# Exploring nanobody swaps against an Mth938-like protein

The target is an Mth938-like domain-containing protein from Methylophaga.

Target sequence: MKLSEEAVFEFNQIHSYDEQSVTVRQKNTQILKSYDLGFVLTPNQIIENIDVTNIQNLSADTLSALKALAPEVIIFATEAGLSFPLINMAKYFNEQGIGTEFMTLSSACHTYNLLLAEERSVVLLISP

Starting nanobody, numbered sequentially along the chain: QVQLQESGGGLVQAGGSLRLSCTYSGQTSLITRVGWFRQAPGKERETVATIDIDDGVTQYADAVKGRFTISRDNAKDTVYLEMNSLKPEDTAVYYCASRIFGPRLREFSNWGQGTQVTVSS

Here is the predicted structure of the unmutated complex.
């Protein structure tokens, strides 16, 4: 038990997931809501109106929106193996001081919650 | 960068009311929570009230519950503190501050200059 219990409740947490959806425990209210894959999760926002269907070719608008958040790290939840487009995207963010990680949905959900418990700014991009 | 400007402070008699305003500008889309804080001479700065900018959920210090109300107007990029039933012990410089999405999730990192509130008996 590290810190104030109220501080954990101020952020979006991942409750559970399956092959089709992720259930988020919403900040402040603690209400559980399920979201179909294909969205961006941050401790403060759930962004559904963003095209993350092809992480190997994200639009300039999507890249700019992610950069503008300036998180400590972006986790890309994907089944895709590392490729030249993903390596170049990682380099783009790394040069901005933003960490990048690529992993499966299950690993991404656990890592997101771990980083959140450490009070670190994390953005989770969930590709469908 | 976020800039904050307080207004509305002044001198008021005990039992009176004041409304403080905090207007913020700059990269306001990054703001996640705004708070009012106060510091009396020789004392540590303390939290008075905070509000989540997105969903409006509030938190209050015990000393001000039932007397103070924090609210937001996102269209005007402004947060208010309505202070009622003021007591001499409420005398302090009042600061607004913002918490932004960034490396430290809980830190209030952008502060206004402060506005003096003086409650006379």
């Amino acid at each position: 038990m590290k810190l104030s219990e109220e501080a954990v409740f101020e952020f979006n947490q991942i409750h559970s997931y399956d092959e089709q959806s992720v259930t988020v425990r919403q900040k402040n209210t603690q209400i559980l809501k399920s979201y179909d894959l294909g969205f961006v999760l941050t401790p403060n926002q759930i962004i559904e109106n963003i095209d993350v269907t092809n992480i190997q070719n994200l639009s300039a608008d999507t890249l700019s929106a992610l950069k503008a958040l300036a998180p400590e790290v972006i986790i890309f939840a994907t089944e895709a193996g590392l490729s030249f487009p993903l390596i170049n995207m990682a380099k783009y963010f790394n040069e901005q001081g933003i960490g990048t990680e690529f992993m499966t949905l299950s690993s991404a959900c656990h890592t997101y919650n771990l980083l959140l418990a450490e009070e670190r700014s994390v953005v989770l991009l969930i590709s469908p | 960068q976020v800039q904050l400007q307080e207004s509305g402070g002044g001198l008021v008699q005990a039992g009176g009311s004041l409304r403080l305003s905090c207007t913020y500008s700059g990269q306001t889309s990054l703001i996640t929570r705004v708070g009012w804080f106060r510091q009396a001479p020789g004392k540590e700065r303390e939290t008075v009230a905070t509000i989540d900018i997105d969903d409006g959920v509030t938190q209050y210090a015990d000393a001000v519950k039932g007397r103070f109300t924090i609210s937001r107007d996102n269209a005007k990029d402004t947060v208010y503190l309505e202070m009622n039933s003021l007591k001499p012990e409420d005398t302090a410089v009042y600061y607004c501050a913002s918490r932004i999405f960034g490396p430290r999730l809980r830190e209030f990192s952008n502060w206004g200059q402060g506005t003096q509130v003086t409650v006379s008996s």

Every structure and binding effect here is computed rather than measured, so however reasonable it looks, it remains a prediction.

## Proline 103 to histidine

Changing the binder's proline 103 to histidine is strongly favored by the calculation, and this candidate becomes the best design so far. In the CDR3 loop, proline only grazes target Glu72, Glu119, Arg120 and Ser121, and histidine is just as loosely associated with Glu119 and Ser121. Elsewhere, binder Leu30 settles against target Leu69, but the contacts do not readily explain so large a gain.

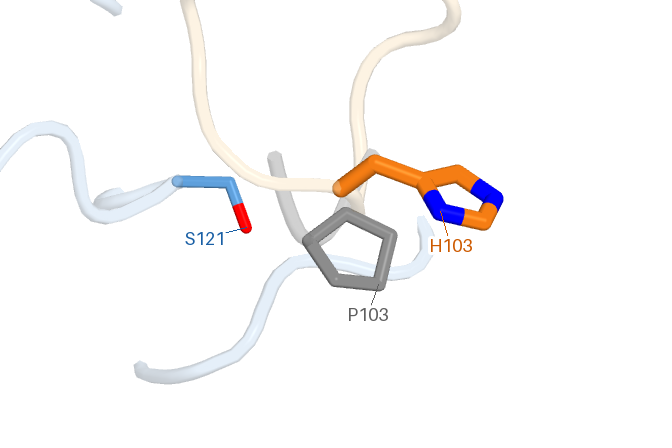
Proline 103 to histidine beside target Ser121, with the old side chain in gray, the new one in orange and the target in blue. In every panel, a dashed line is a polar contact in that particular model; a bond that most other predictions lack is treated as absent in the text.

## Aspartate 55 to proline

Swapping aspartate 55 to proline in CDR2 is heavily disfavored. The aspartate's hydrogen bond to target Asn28 disappears, and proline merely brushes target Lys27. Binder Asp54 gains a backbone hydrogen bond to that lysine, but it and Asp52 lose their salt bridges there, and binder Arg33 lets go of Asn28. Proline's rigid backbone may distort the whole acidic loop.

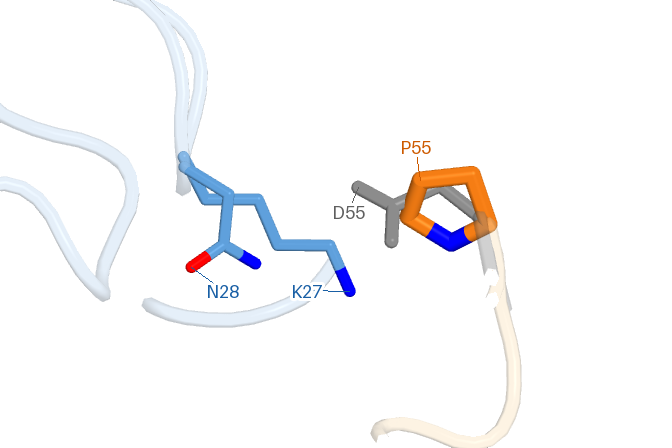
Aspartate 55 to proline, with target Lys27 and Asn28.

## Arginine 99 to leucine

With arginine 99 to leucine in CDR3, the candidate is strongly disfavored by the calculation. Arginine forms a salt bridge with target Glu10, whereas the shorter, uncharged leucine finds no lasting partner. Binder Arg33 also loses its bridge to Glu10, and binder Gly102 its hydrogen bond to target Ser121, suggesting that Arg99 helps hold other contacts in place.

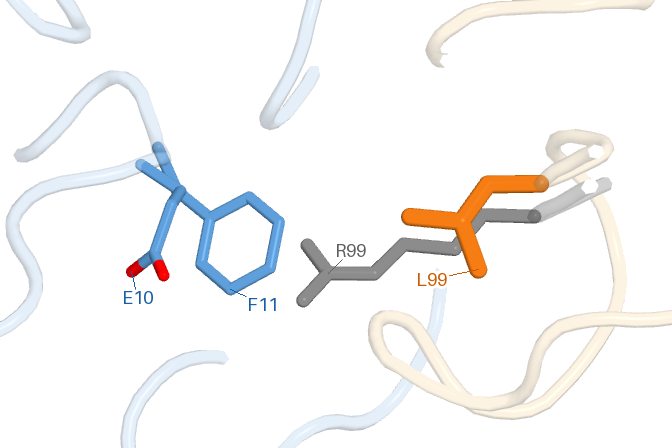
Arginine 99 to leucine, with target Glu10 and Phe11.

## Phenylalanine 101 to asparagine and leucine 105 to isoleucine

This candidate combines phenylalanine 101 to asparagine with leucine 105 to isoleucine, and the calculation disfavors it. The CDR3 phenylalanine nestles among target Thr42, Pro43, Leu69, Pro71, Ser121 and Val123, a largely nonpolar patch that small, polar asparagine hardly engages. Isoleucine retains most of leucine's contacts. Losing the ring is the likelier cost, though neither swap is tested alone.

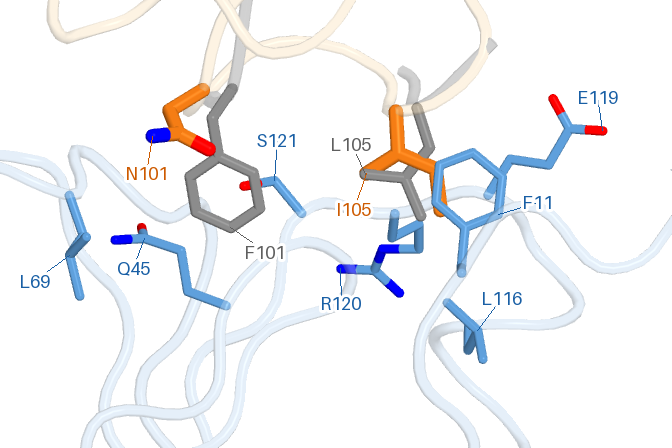
Phenylalanine 101 to asparagine and leucine 105 to isoleucine, with target residues including Phe11, Leu69, Glu119 and Ser121.

## Leucine 30 to isoleucine

In CDR1, leucine 30 to isoleucine is disfavored. Leucine rests against target Leu69, while isoleucine only skims target Ala68. Binder Arg104 gains a hydrogen bond to the backbone of target Glu118, but binder Gly102 loses its bond to target Ser121. Isoleucine branches closer to the backbone, which may make for a less comfortable fit.

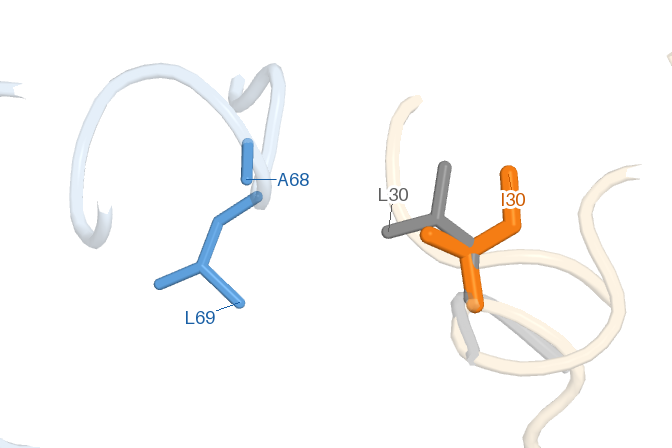
Leucine 30 to isoleucine, with target Ala68 and Leu69.

## Leucine 30 to glutamate

Taking leucine 30 to glutamate is strongly disfavored by the calculation. The contact with target Leu69 vanishes with nothing steady in its place, and hydrogen bonds from binder Gln59 to target Glu10 and from binder Arg106 to target Ala7 go too. A charged group is probably a poor neighbor for this nonpolar spot.

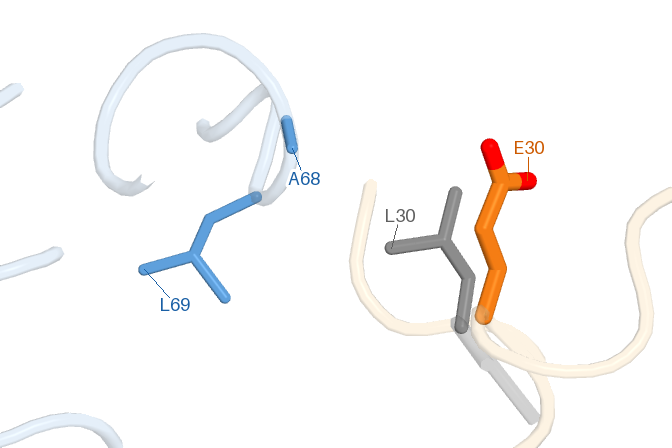
Leucine 30 to glutamate, with target Ala68 and Leu69.

## Arginine 99 to lysine and glycine 102 to alanine

Together, arginine 99 to lysine and glycine 102 to alanine are disfavored by a wide margin. Lysine preserves the salt bridge with target Glu10, but alanine lacks glycine's backbone hydrogen bond to target Ser121. Binder Gln59 and Arg106 also lose hydrogen bonds. With both swaps present, this result cannot tell us whether lysine alone would be tolerated.

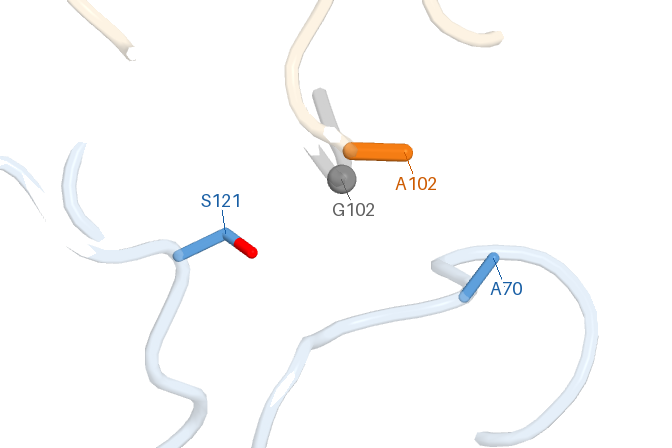
Glycine 102 to alanine, with target Ala70 and Ser121.

## Leucine 105 to phenylalanine

The CDR3 swap of leucine 105 to phenylalanine is heavily disfavored. Leucine fits against target Phe11, Pro43, Glu119, Arg120 and Ser121, and its backbone hydrogen bonds to that of Glu119. Phenylalanine keeps those neighbors and reaches target Leu116, but the backbone bond is lost.

New hydrogen bonds from binder His103 to target Glu72 and from binder Arg106 to target Leu116 do not compensate. The bulkier ring may prevent the backbones from pairing closely.

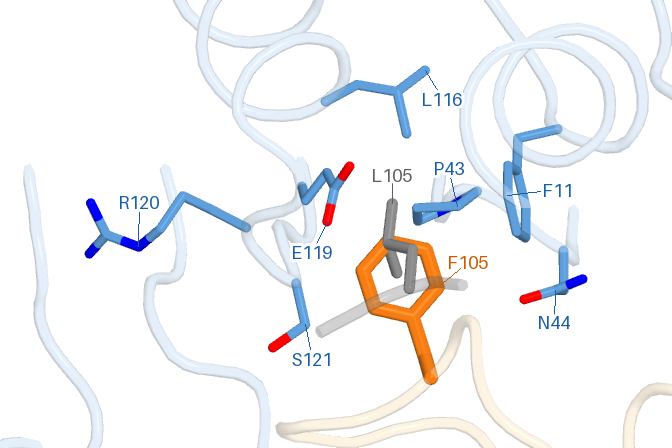
Leucine 105 to phenylalanine, with target residues including Phe11, Pro43, Leu116 and Glu119.

## Arginine 33 to proline and phenylalanine 101 to proline

Pairing arginine 33 to proline with phenylalanine 101 to proline gives a candidate that the calculation strongly disfavors. Beforehand, Arg33 in CDR1 makes a salt bridge with target Glu10 and a hydrogen bond to target Asn28, while binder Phe101 covers the nonpolar patch. Afterward, the nanobody cannot be placed reliably on the target, so there are no new contacts to interpret and neither swap can be singled out.

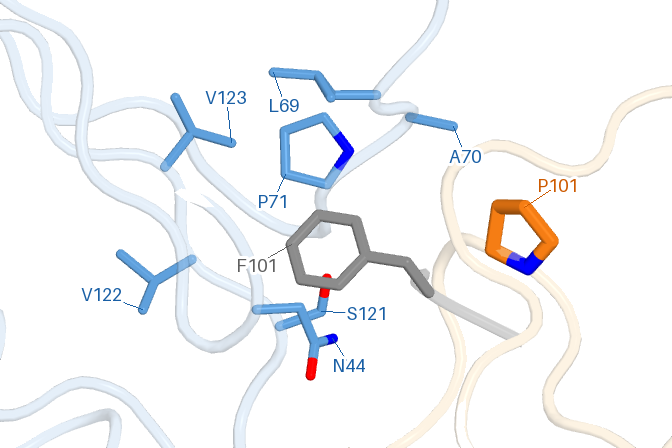
Phenylalanine 101 to proline, with target residues including Leu69, Pro71, Ser121 and Val123.

## Phenylalanine 101 to tryptophan

Exchanging rings, phenylalanine 101 to tryptophan, is disfavored by the calculation. Tryptophan still lies against target Pro43, Pro71, Ser121 and Val123, and adds hydrogen bonding to the backbone of target Leu69 and Ala70. However, both this position and binder Leu30 stop packing against Leu69. The patch appears better matched to phenylalanine's size.

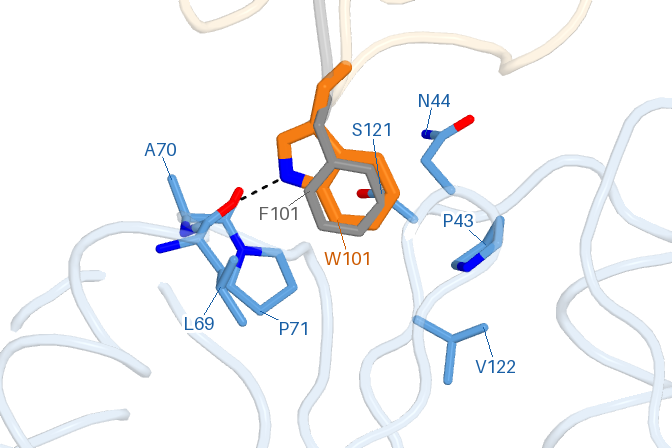
Phenylalanine 101 to tryptophan, with target residues including Pro43, Leu69, Ala70 and Pro71.

## Glycine 102 to proline

When the swap is glycine 102 to proline, the candidate is disfavored. The backbone hydrogen bond to target Ser121 survives and proline leans on target Ala70, but binder Leu30 loses its hold on target Leu69. Stiffening CDR3 may shift how the neighboring loop meets the target.

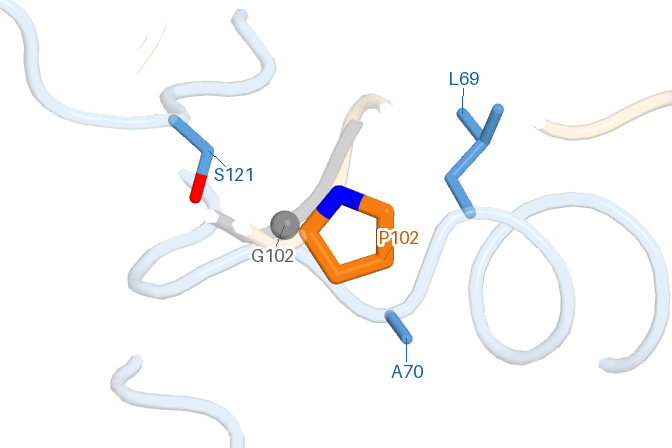
Glycine 102 to proline, with target Leu69, Ala70 and Ser121.

## Glycine 102 to alanine

On its own, glycine 102 to alanine is strongly disfavored. The backbone hydrogen bond to target Ser121 fades to a glancing contact, with no other change in the contacts. Size alone cannot be the explanation, since the larger proline keeps the bond and costs less. Backbone geometry seems to matter more, and this swap could by itself account for the earlier result alongside binder Lys99.

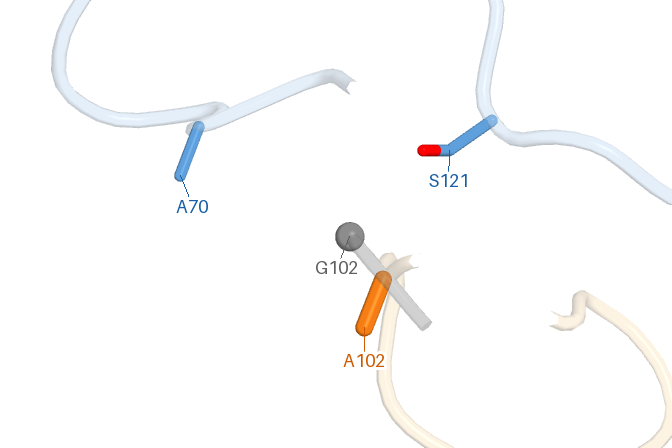
Glycine 102 to alanine, shown beside target Ala70 and Ser121.

## Phenylalanine 108 to tyrosine

Changing phenylalanine 108 to tyrosine is favored by the calculation, and it joins His103 in the best design so far. Neither ring at this CDR3 position makes sustained contact with the target. Nearby, however, binder Arg106 gains a backbone hydrogen bond to target Glu119, so the benefit may come indirectly through the shape of the loop.

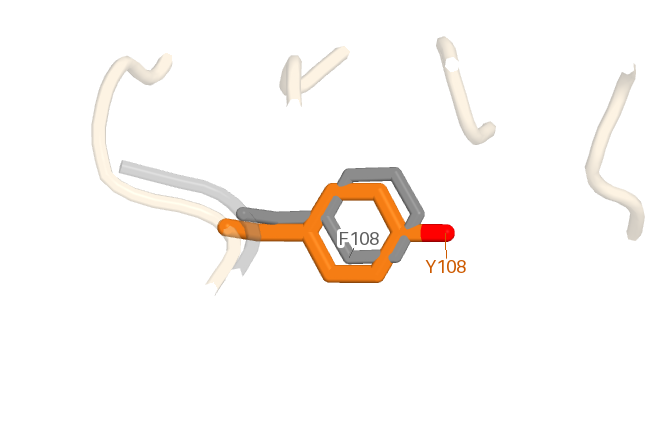
Phenylalanine 108 to tyrosine, with no target residue near enough to draw.

## Leucine 30 to isoleucine and arginine 33 to serine

The CDR1 combination of leucine 30 to isoleucine and arginine 33 to serine is heavily disfavored. This time isoleucine maintains contact with target Leu69, but serine offers nothing in place of arginine's salt bridge to target Glu10. Binder Gln59 loses its hydrogen bond to that glutamate, and Arg106 its new backbone bond. Isoleucine alone costs less in an earlier background, which suggests that removing Arg33 adds to the penalty.

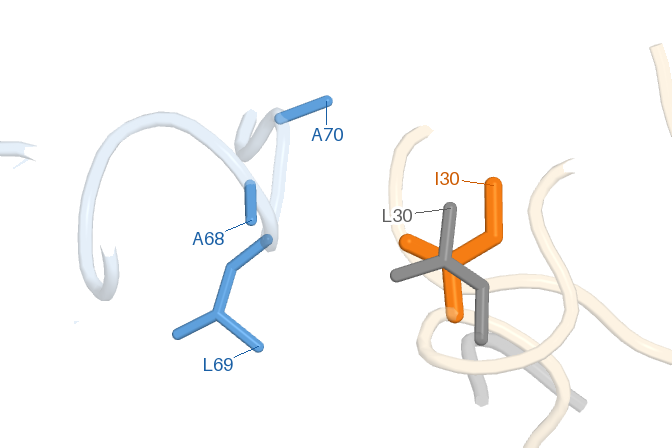
Leucine 30 to isoleucine, with target Ala68, Leu69 and Ala70.

## Valine 57 to isoleucine and histidine 103 to serine

Given valine 57 to isoleucine plus histidine 103 to serine, the calculation disfavors the candidate. In CDR2, isoleucine sits against target Asn28 just as valine does. Serine retains only histidine's faint contact with target Ser121. Binder Phe101 picks up target Thr42, while the backbone bond from binder Arg106 to target Glu119 disappears. Either swap could be responsible.

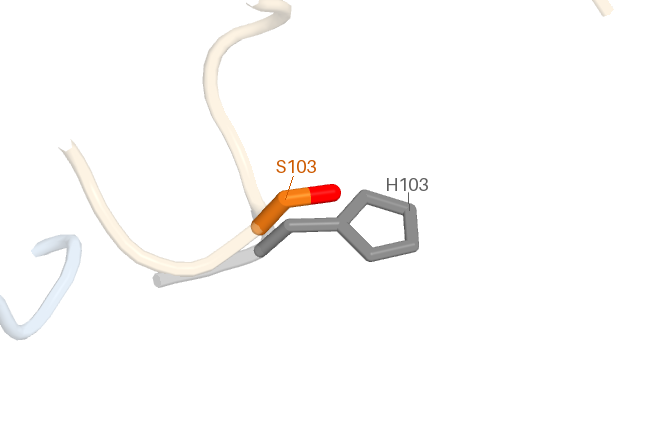
Histidine 103 to serine, with no target residue close enough to appear.

## Aspartate 52 to serine and phenylalanine 101 to histidine

Aspartate 52 to serine, combined with phenylalanine 101 to histidine, is strongly disfavored. The CDR2 serine gives up a salt bridge with target Lys27 and a hydrogen bond to target Asn28, while the more polar histidine only skirts the nonpolar patch. Binder Arg104 also ends up near the like-charged target Arg120. Polar and nonpolar contacts suffer together, and their shares of the cost cannot be separated.

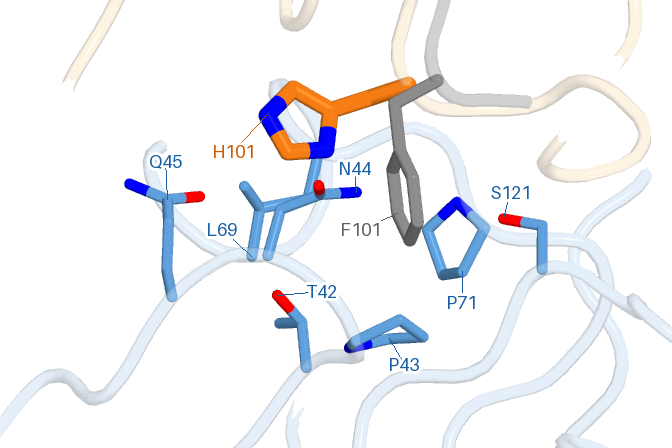
Phenylalanine 101 to histidine, with target residues including Pro43, Asn44, Gln45 and Leu69.

## Histidine 103 to phenylalanine

Swapping histidine 103 to phenylalanine is disfavored by a wide margin. Histidine lightly contacts target Glu72, Glu119 and Ser121, whereas phenylalanine grazes only the serine. Binder Arg106 again loses its backbone bond to Glu119. A polar ring may suit these acidic surroundings better than proline, serine or phenylalanine does, but such faint contacts leave the size of the effect unexplained.

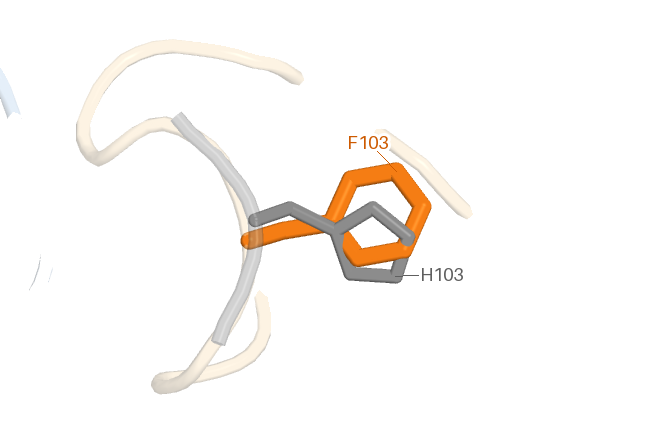
Histidine 103 to phenylalanine, with no target residue within drawing distance.

## Leucine 30 to asparagine and valine 57 to aspartate

The pair leucine 30 to asparagine and valine 57 to aspartate is favored by the calculation, and both swaps are kept. Asparagine stays against target Leu69 and adds a hydrogen bond to the backbone of target Ala68. Aspartate preserves the contact with target Asn28, while neighboring binder Asp55 gains a salt bridge with target Lys27. A neutral hydrogen bond donor and extra negative charge near a lysine could each help, but neither swap is tested separately.

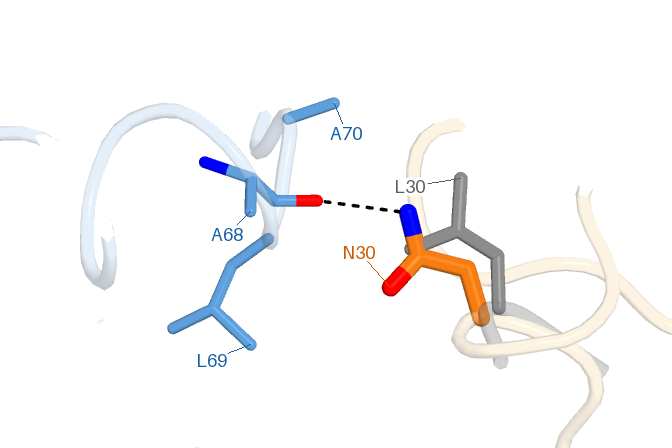
Leucine 30 to asparagine, with target Ala68, Leu69 and Ala70.

## The final design

The best design overall carries proline 103 to histidine, phenylalanine 108 to tyrosine, leucine 30 to asparagine and valine 57 to aspartate. The calculation strongly favors it over the starting nanobody, and its interface is predicted with confidence.

Final sequence: QVQLQESGGGLVQAGGSLRLSCTYSGQTSNITRVGWFRQAPGKERETVATIDIDDGDTQYADAVKGRFTISRDNAKDTVYLEMNSLKPEDTAVYYCASRIFGHRLREYSNWGQGTQVTVSS

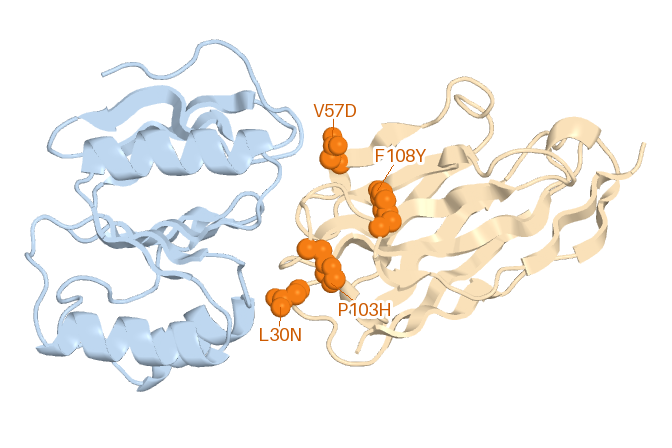
The whole final complex, with the target in pale blue, the binder in pale orange and the side chains that differ from the start as orange spheres.

## What this target wants from a binder

The predictions favor a closely fitted nonpolar center in CDR3. Binder Phe101 suits the patch around target Pro43, Leu69, Pro71 and Val123, while binder Leu105 lies against target Phe11 and Pro43 and pairs with the backbone of target Glu119. Between them, glycine is preferred at binder position 102, where the backbone bonds to target Ser121.

Around that center, they favor complementary charges. Binder Arg33, Arg99 and Arg106 meet target Glu10, supported by binder Gln59, and Arg106 also reaches target Glu119. An acidic CDR2, with aspartates at 52, 54, 55 and 57, faces target Lys27 and Asn28.

Binder position 30 does best with a side chain that stays against target Leu69: leucine, or asparagine when accompanied by Asp57. The binder's His103 and Tyr108 are favored despite little or no direct contact, so positions at the edge of the interface deserve attention too.

For predicted binding, avoid enlarging binder residues 101, 102 or 105, placing glutamate at 30 or phenylalanine at 103, introducing proline at contact positions, or removing the charged partners of target Glu10 and Lys27.